How do you grip a protein surface that offers oily side chains and positive charges side by side, many of them on loops? That is the problem posed by our target, a TfoX N-terminal domain-containing protein from Candidatus Glassbacteria. Every structure and binding effect you will hear about is computed; none has been measured.

Here is the target: MAWQKPSAQLSGLLAGALAGLACEMRLTFGCPAFYTPGGNLFCGVFENNIFMRLSEPDREQFLQAFPGSAAFEPMKGKPMREYVVPPPELPAELEKLELWLKRSLDYAASLPAKKKKK

And here is the starting nanobody: DVQLVESGGGLVQPGGSLRLSCAASGRTFDIIIMGWFRQAPGKAREFVVAINKEGLPSDAVSLEGRFTISRDNAKNTVYLQINSLRPEDTAVYYCASSSGWPLLDDPSDGVFDYWGQGTLVTVSS

Computed backbone of the complex, before any changes:
């Protein structure tokens, strides 16, 4: 099984929308993935979609605001909890995208850090 | 089922390099992910790096790119190149394989189905 290559257009859009925020991009099995300073994944690009990690309350609000959203399932039948895939209208509206990415970052930054500092 | 055999560990000087190998045998067709963990004395086992069948890697956030994984699918073998070795890299290095798909975050031990016995890397001070 081989995944489609991540969309270069969405990768650039996401990197631009996150510019100036405290996060780091890494390639995870070739997919652009963005992490909090504490090492927690919060968003990225998989194939032709953005995925975002959201708290449960924000996820409920997101699904109400964007009924065309999907679960994030890089392996079919095994959705990753806490993640949503927005419909195309969200990436098309940069200000809305930035607001939801900020909520995603804030949630992931509230999680226990995975990196240790000496 | 699957057997994993590591090799290449040993005693090295700080700043040196080592190449570890992990050969898989048995039911290797089902292997999707192969990777490396390490466990230093008195520490929890930690993820180092993994690679999928397409040769695309995912490495631990904390390791600063000093660890490079590669895969030879014809030989069912993965290699771990460790450069610029430091005393804190002293650990037992474990090869692991998975027939499941790990999360796009750092995987836990439970994602991996099979484990090797480990190979010791000692970096002198």

Numbering runs sequentially along each chain, with no antibody scheme. Substitutions are always in the binder, and each round is compared with the best design so far, the reference.

At the outset, the binder's CDR1 and CDR2 gather around target Phe29, while its CDR3 reaches a hydrophobic patch that includes target Trp3, Phe51 and Met80.

We begin with W101F and P102I in CDR3, where Trp101 rests against target Trp3 and Met75, and Pro102 against Phe29. As modeled, the pair appears to enhance binding, and both enter the reference. Phe101 meets target Trp3, Phe29, Phe46 and Pro74, while Ile102 only grazes Phe29. The smaller ring may fit this aromatic cluster better, though neither substitution can take sole credit.

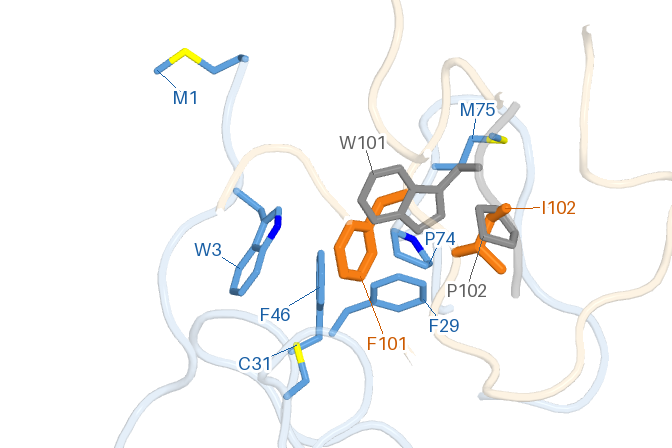
W101F and P102I near target Trp3, Phe29 and Phe46, with old side chains gray, new ones orange and target residues blue. Throughout, dashed lines are the polar contacts of just the one model drawn; the text goes by what most predictions agree on, which may be fewer bonds.

Next come I33L in CDR1 and P57T in CDR2. Ile33 leans on target Phe29, and Pro57 makes a backbone-to-backbone hydrogen bond with it. Think of this pair as a predicted downgrade. Both contacts survive, but the framework loses touch with target Lys117 and Lys118, perhaps through a small change in seating.

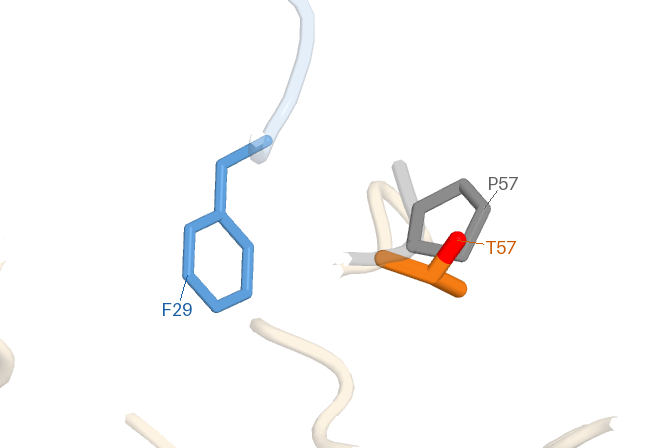
P57T beside target Phe29.

Now I51K, at a CDR2 isoleucine that only brushes target Phe29. With this substitution, predicted binding weakens sharply, and no reliable complex emerges. Ile51 typically points into a nanobody's core, so a charge there may unsettle the loop.

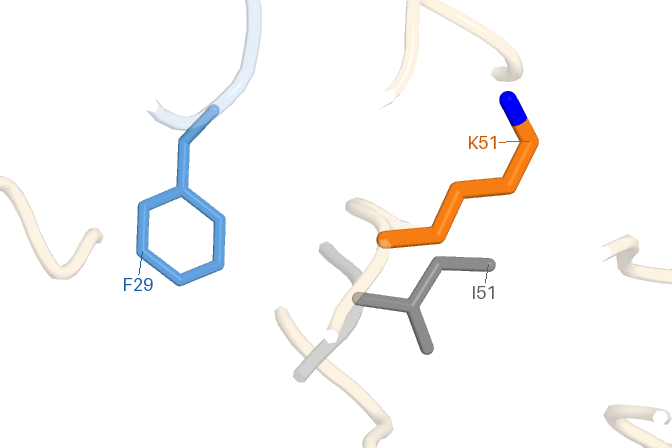
I51K beside target Phe29.

Take I33L alone, again changing the isoleucine against target Phe29. Set against the reference, the predicted advantage goes to the reference. Leucine still reaches the ring, but the same framework contacts disappear. The two residues are isomers, so shape presumably matters here.

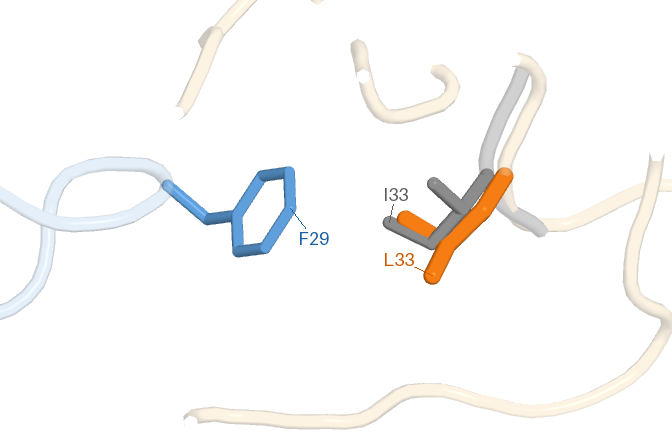
I33L beside target Phe29.

L56G removes a CDR2 side chain that lies against target Trp3, Phe29 and Gly30. The modeling says this probably leaves the binder holding far less tightly. No dependable pose is found; glycine likely both strips away hydrophobic cover and loosens the loop.

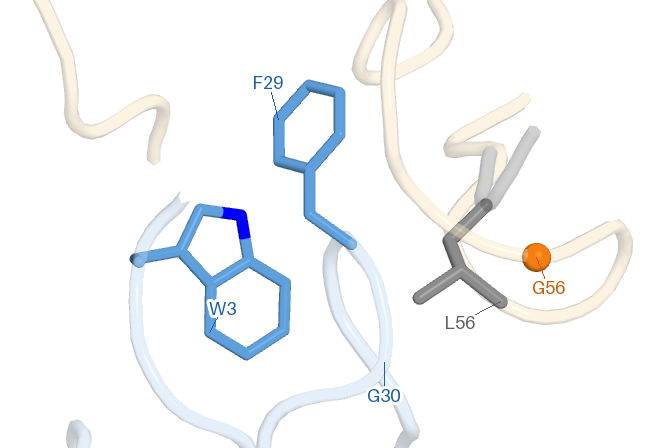
L56G, laid onto the earlier design's pose, near target Trp3, Phe29 and Gly30.

Now combine L56G with P57T, changing both that leucine and the proline bonded to target Phe29. On this combination, predicted binding suffers badly. Again there is no trustworthy pose, and the glycine alone could account for that.

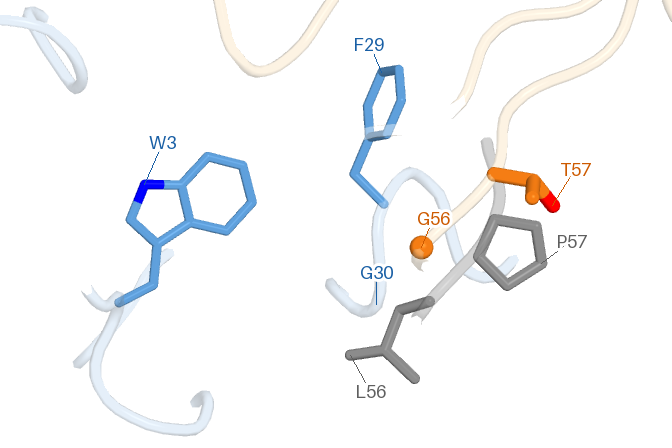
L56G and P57T near target Trp3, Phe29 and Gly30.

The next round pairs L56I with L103S. Leu56 covers target Trp3, Phe29 and Gly30, while Leu103, in CDR3, nestles among Thr28, Cys31, Phe46 and Phe51. The pair appears to impair modeled binding severely, leaving no convincing arrangement. A small, polar serine seems ill suited to that greasy pocket, but the isoleucine may share the blame.

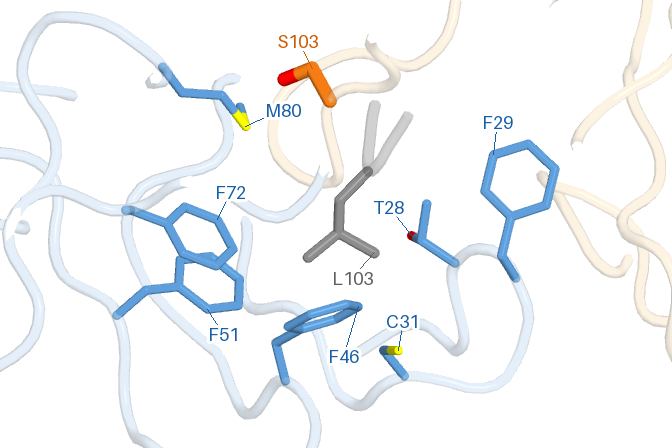
L103S, laid onto the earlier design's pose, near target Thr28, Cys31, Phe46 and Phe51.

Consider F101I with D106Y. Phe101 sits in the target's aromatic cluster, and Asp106 forms a salt bridge with target Lys117. Count this as a downgrade in predicted binding. Ile101 keeps Trp3 and Phe46 and gains a backbone hydrogen bond to Met75, but loses Phe29 and Pro74; Tyr106 finds no steady partner. Either the missing ring or the missing charge could be responsible.

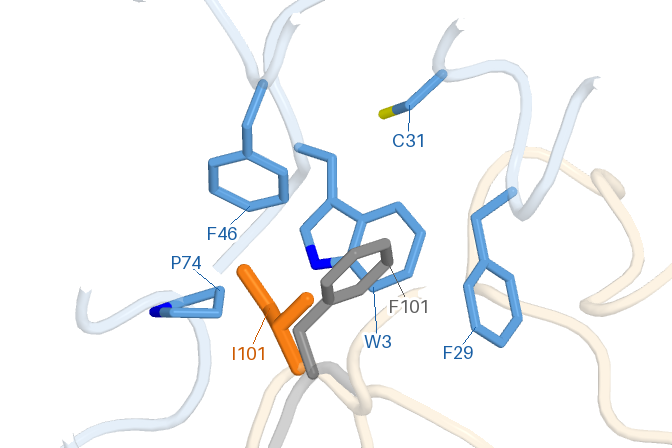
F101I near target Trp3, Phe29, Phe46 and Pro74.

F101D changes only that ring, the one touching target Trp3, Phe29, Phe46 and Pro74. With aspartate there, computed binding weakens drastically, and the complex cannot be placed with confidence. Burying a carboxylate among nonpolar groups likely costs it water without offering anything in return.

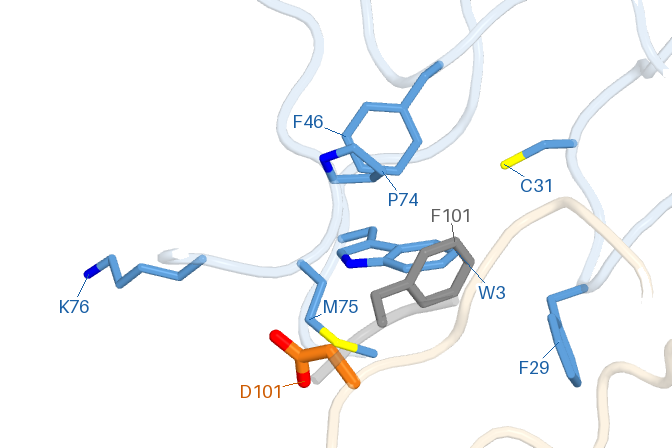
F101D near target Trp3, Phe29, Phe46 and Pro74.

Then D105A, in CDR3. In the reference, Asp105 forms a salt bridge with target Arg26 and rests on Tyr35. Head to head, the predicted advantage goes to the variant by a wide margin, and Ala105 joins the reference. It keeps touching Tyr35 and hydrogen-bonds to it through its own backbone. Binder Asp59 takes over Arg26, and binder Ala60 packs against target Leu27 with a backbone-to-backbone hydrogen bond. My inference is that removing a competing acid lets this stretch settle along the target's strand.

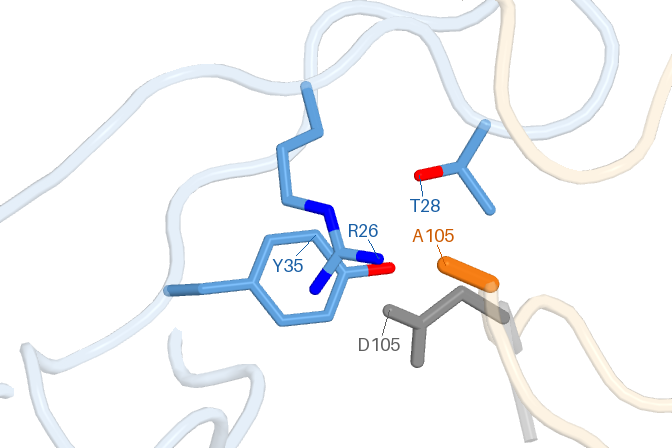
D105A near target Arg26, Thr28 and Tyr35.

S58H and S99L enlarge two serines: Ser58 in CDR2 touches target Phe29, and Ser99 in CDR3 skims Met75. In the prediction, they leave the binder holding much less tightly. His58 reaches Thr28 and Phe29, Leu99 has no lasting contact, and the pose shifts, parting binder Ala60 from target Leu27. Added bulk at either position may be the cause.

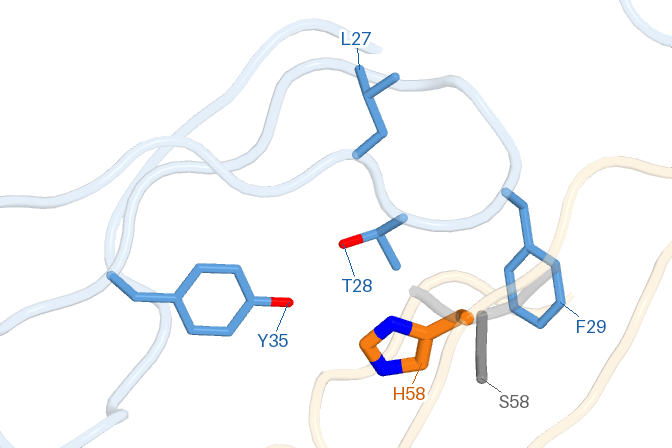
S58H near target Leu27, Thr28, Phe29 and Tyr35.

I33V trims one carbon from the isoleucine against target Phe29. Here, predicted binding suffers greatly, with no credible pose. Valine keeps the branching but shortens the reach; together with the leucine result, that suggests a need for both length and shape.

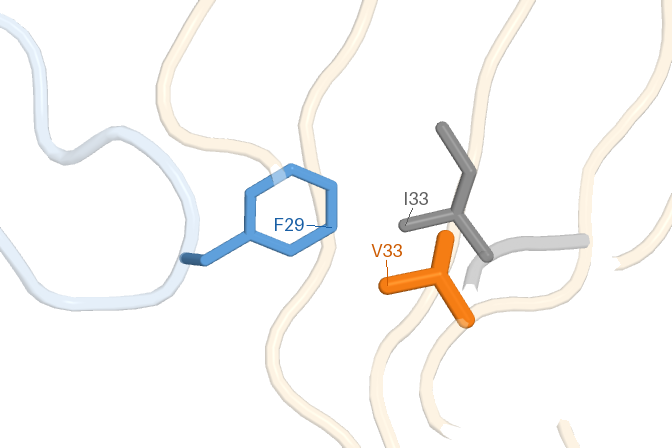
I33V beside target Phe29.

Now P57T by itself, at the proline whose backbone bonds to target Phe29. What is modeled appears to impair binding heavily. The bond persists, yet the binder shifts, separating its Leu56 from target Gly30 and its Ala60 from Leu27. Proline's ring plausibly holds CDR2 in a shape that threonine does not enforce.

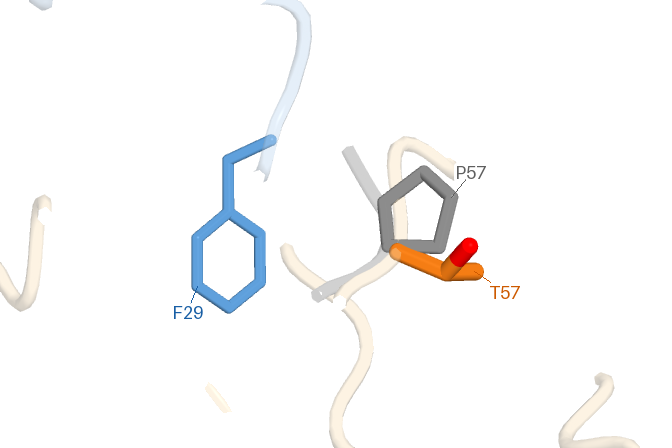
P57T beside target Phe29.

Try I33V with L56Y. Both original residues touch target Phe29, and Leu56 also covers Gly30. Think of the result as a steep predicted downgrade. Val33 still meets Phe29 and Tyr56 adds Trp3, but binder Ala60 leaves target Leu27 and binder Phe101 leaves Phe29. Since valine already fares poorly alone, we cannot judge tyrosine separately.

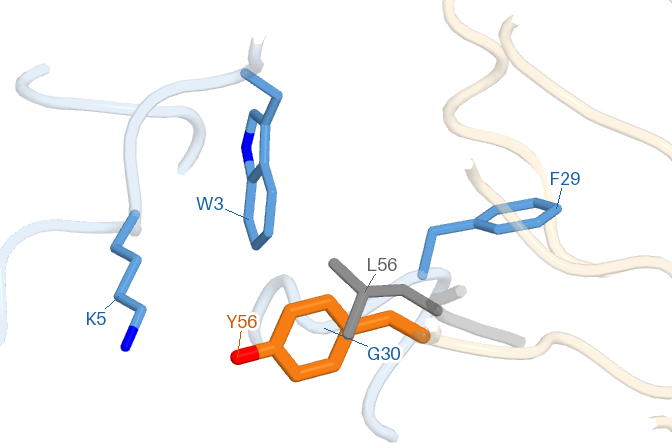
L56Y near target Trp3, Lys5, Phe29 and Gly30.

D59L replaces the CDR2 aspartate now paired with target Arg26. With leucine, modeled binding weakens greatly. The new side chain hardly reaches the arginine, and neighboring Ala60 loses target Leu27. The salt bridge likely helps pin this segment to the strand.

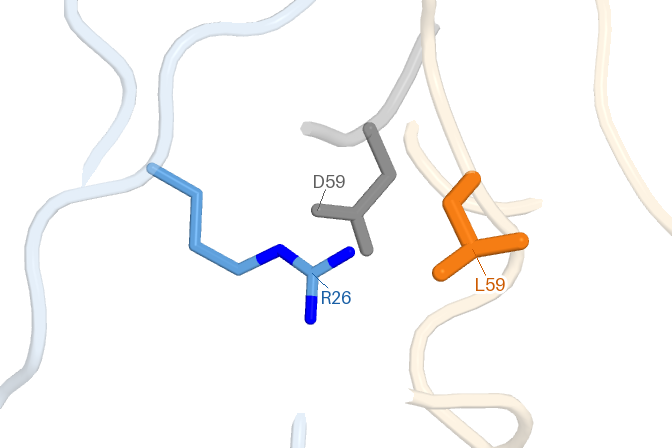
D59L beside target Arg26, with the old binder laid onto the new pose.

Turn to F101V with L104Y. Phe101 now contacts target Trp3, Phe29, Pro74 and Met75, and Leu104 contacts Leu41. The predicted advantage lies overwhelmingly with the reference. Val101 only grazes Trp3, Tyr104 meets Met80 instead of Leu41, and the bond to target Leu27 goes. Valine may be too small for the cluster, though tyrosine could also displace the loop.

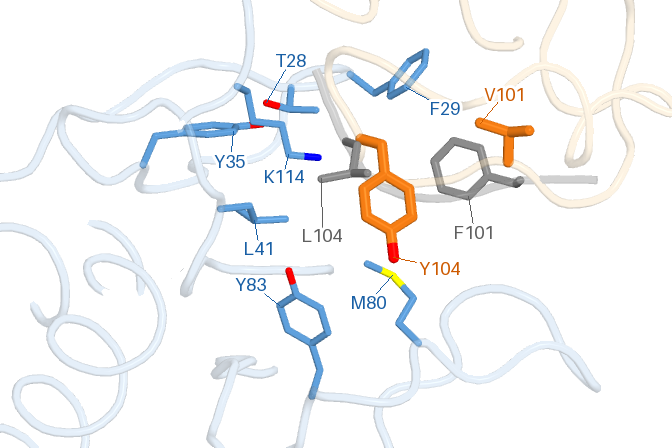
F101V and L104Y near target Phe29, Tyr35, Leu41 and Met80.

A50F puts a ring in place of the CDR2 methyl group touching target Phe29. Going by the model, this probably leaves the binder gripping far less tightly. No well-defined complex results, perhaps because the new ring occupies the room that Phe29 needs.

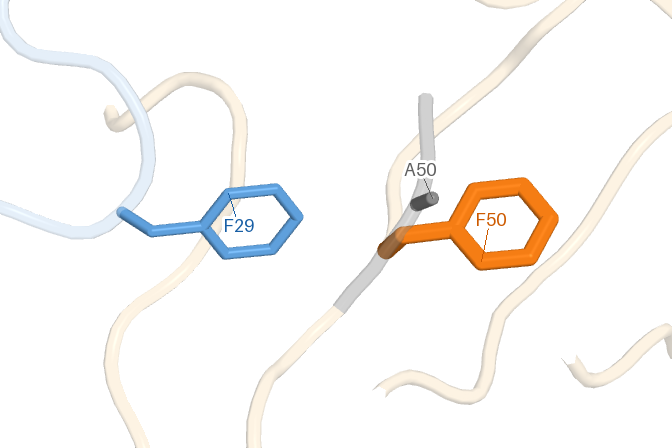
A50F beside target Phe29.

The best design overall therefore carries W101F, P102I and D105A. Its modeled interface is confident, and it is predicted to bind far better than the start.

Here is its sequence: DVQLVESGGGLVQPGGSLRLSCAASGRTFDIIIMGWFRQAPGKAREFVVAINKEGLPSDAVSLEGRFTISRDNAKNTVYLQINSLRPEDTAVYYCASSSGFILLADPSDGVFDYWGQGTLVTVSS

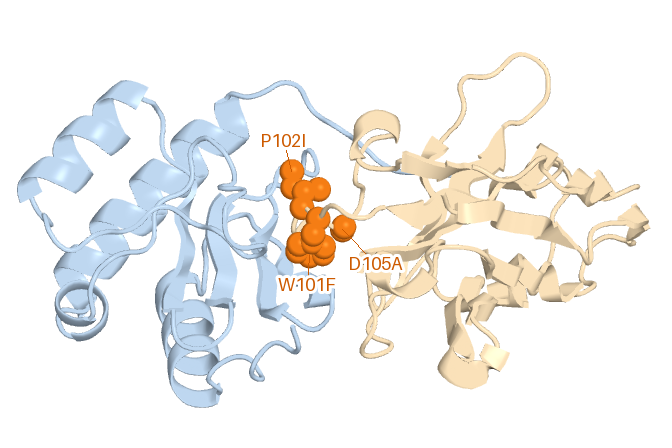
The whole final complex, target pale blue and binder pale orange, with side chains that differ from the start as orange spheres.

So what does this target want? The predictions favor, first, a closely fitted cradle for its Phe29: binder Ile33, a small Ala50, a hydrophobic Leu56 and a rigid Pro57, with Asn52 and Ser58 alongside and Ile51 left intact. They also favor nonpolar CDR3 side chains, with Phe101 against target Trp3, Phe29, Pro74 and Met75, Leu103 among Cys31, Phe51 and Phe72, and Leu104 on Leu41, although the leucines were changed only in pairs with other positions.

Charge is favored selectively. Binder Asp59 pairs with target Arg26, and Asp106 with Lys114, while a small, neutral residue at 105 appears to let Ala60 bond to target Leu27. The predictions argue against charges at 51 or 101, bulk at 50, glycine at 56, even conservative swaps at 33, and changes that pull the binder's backbone off the target's strand.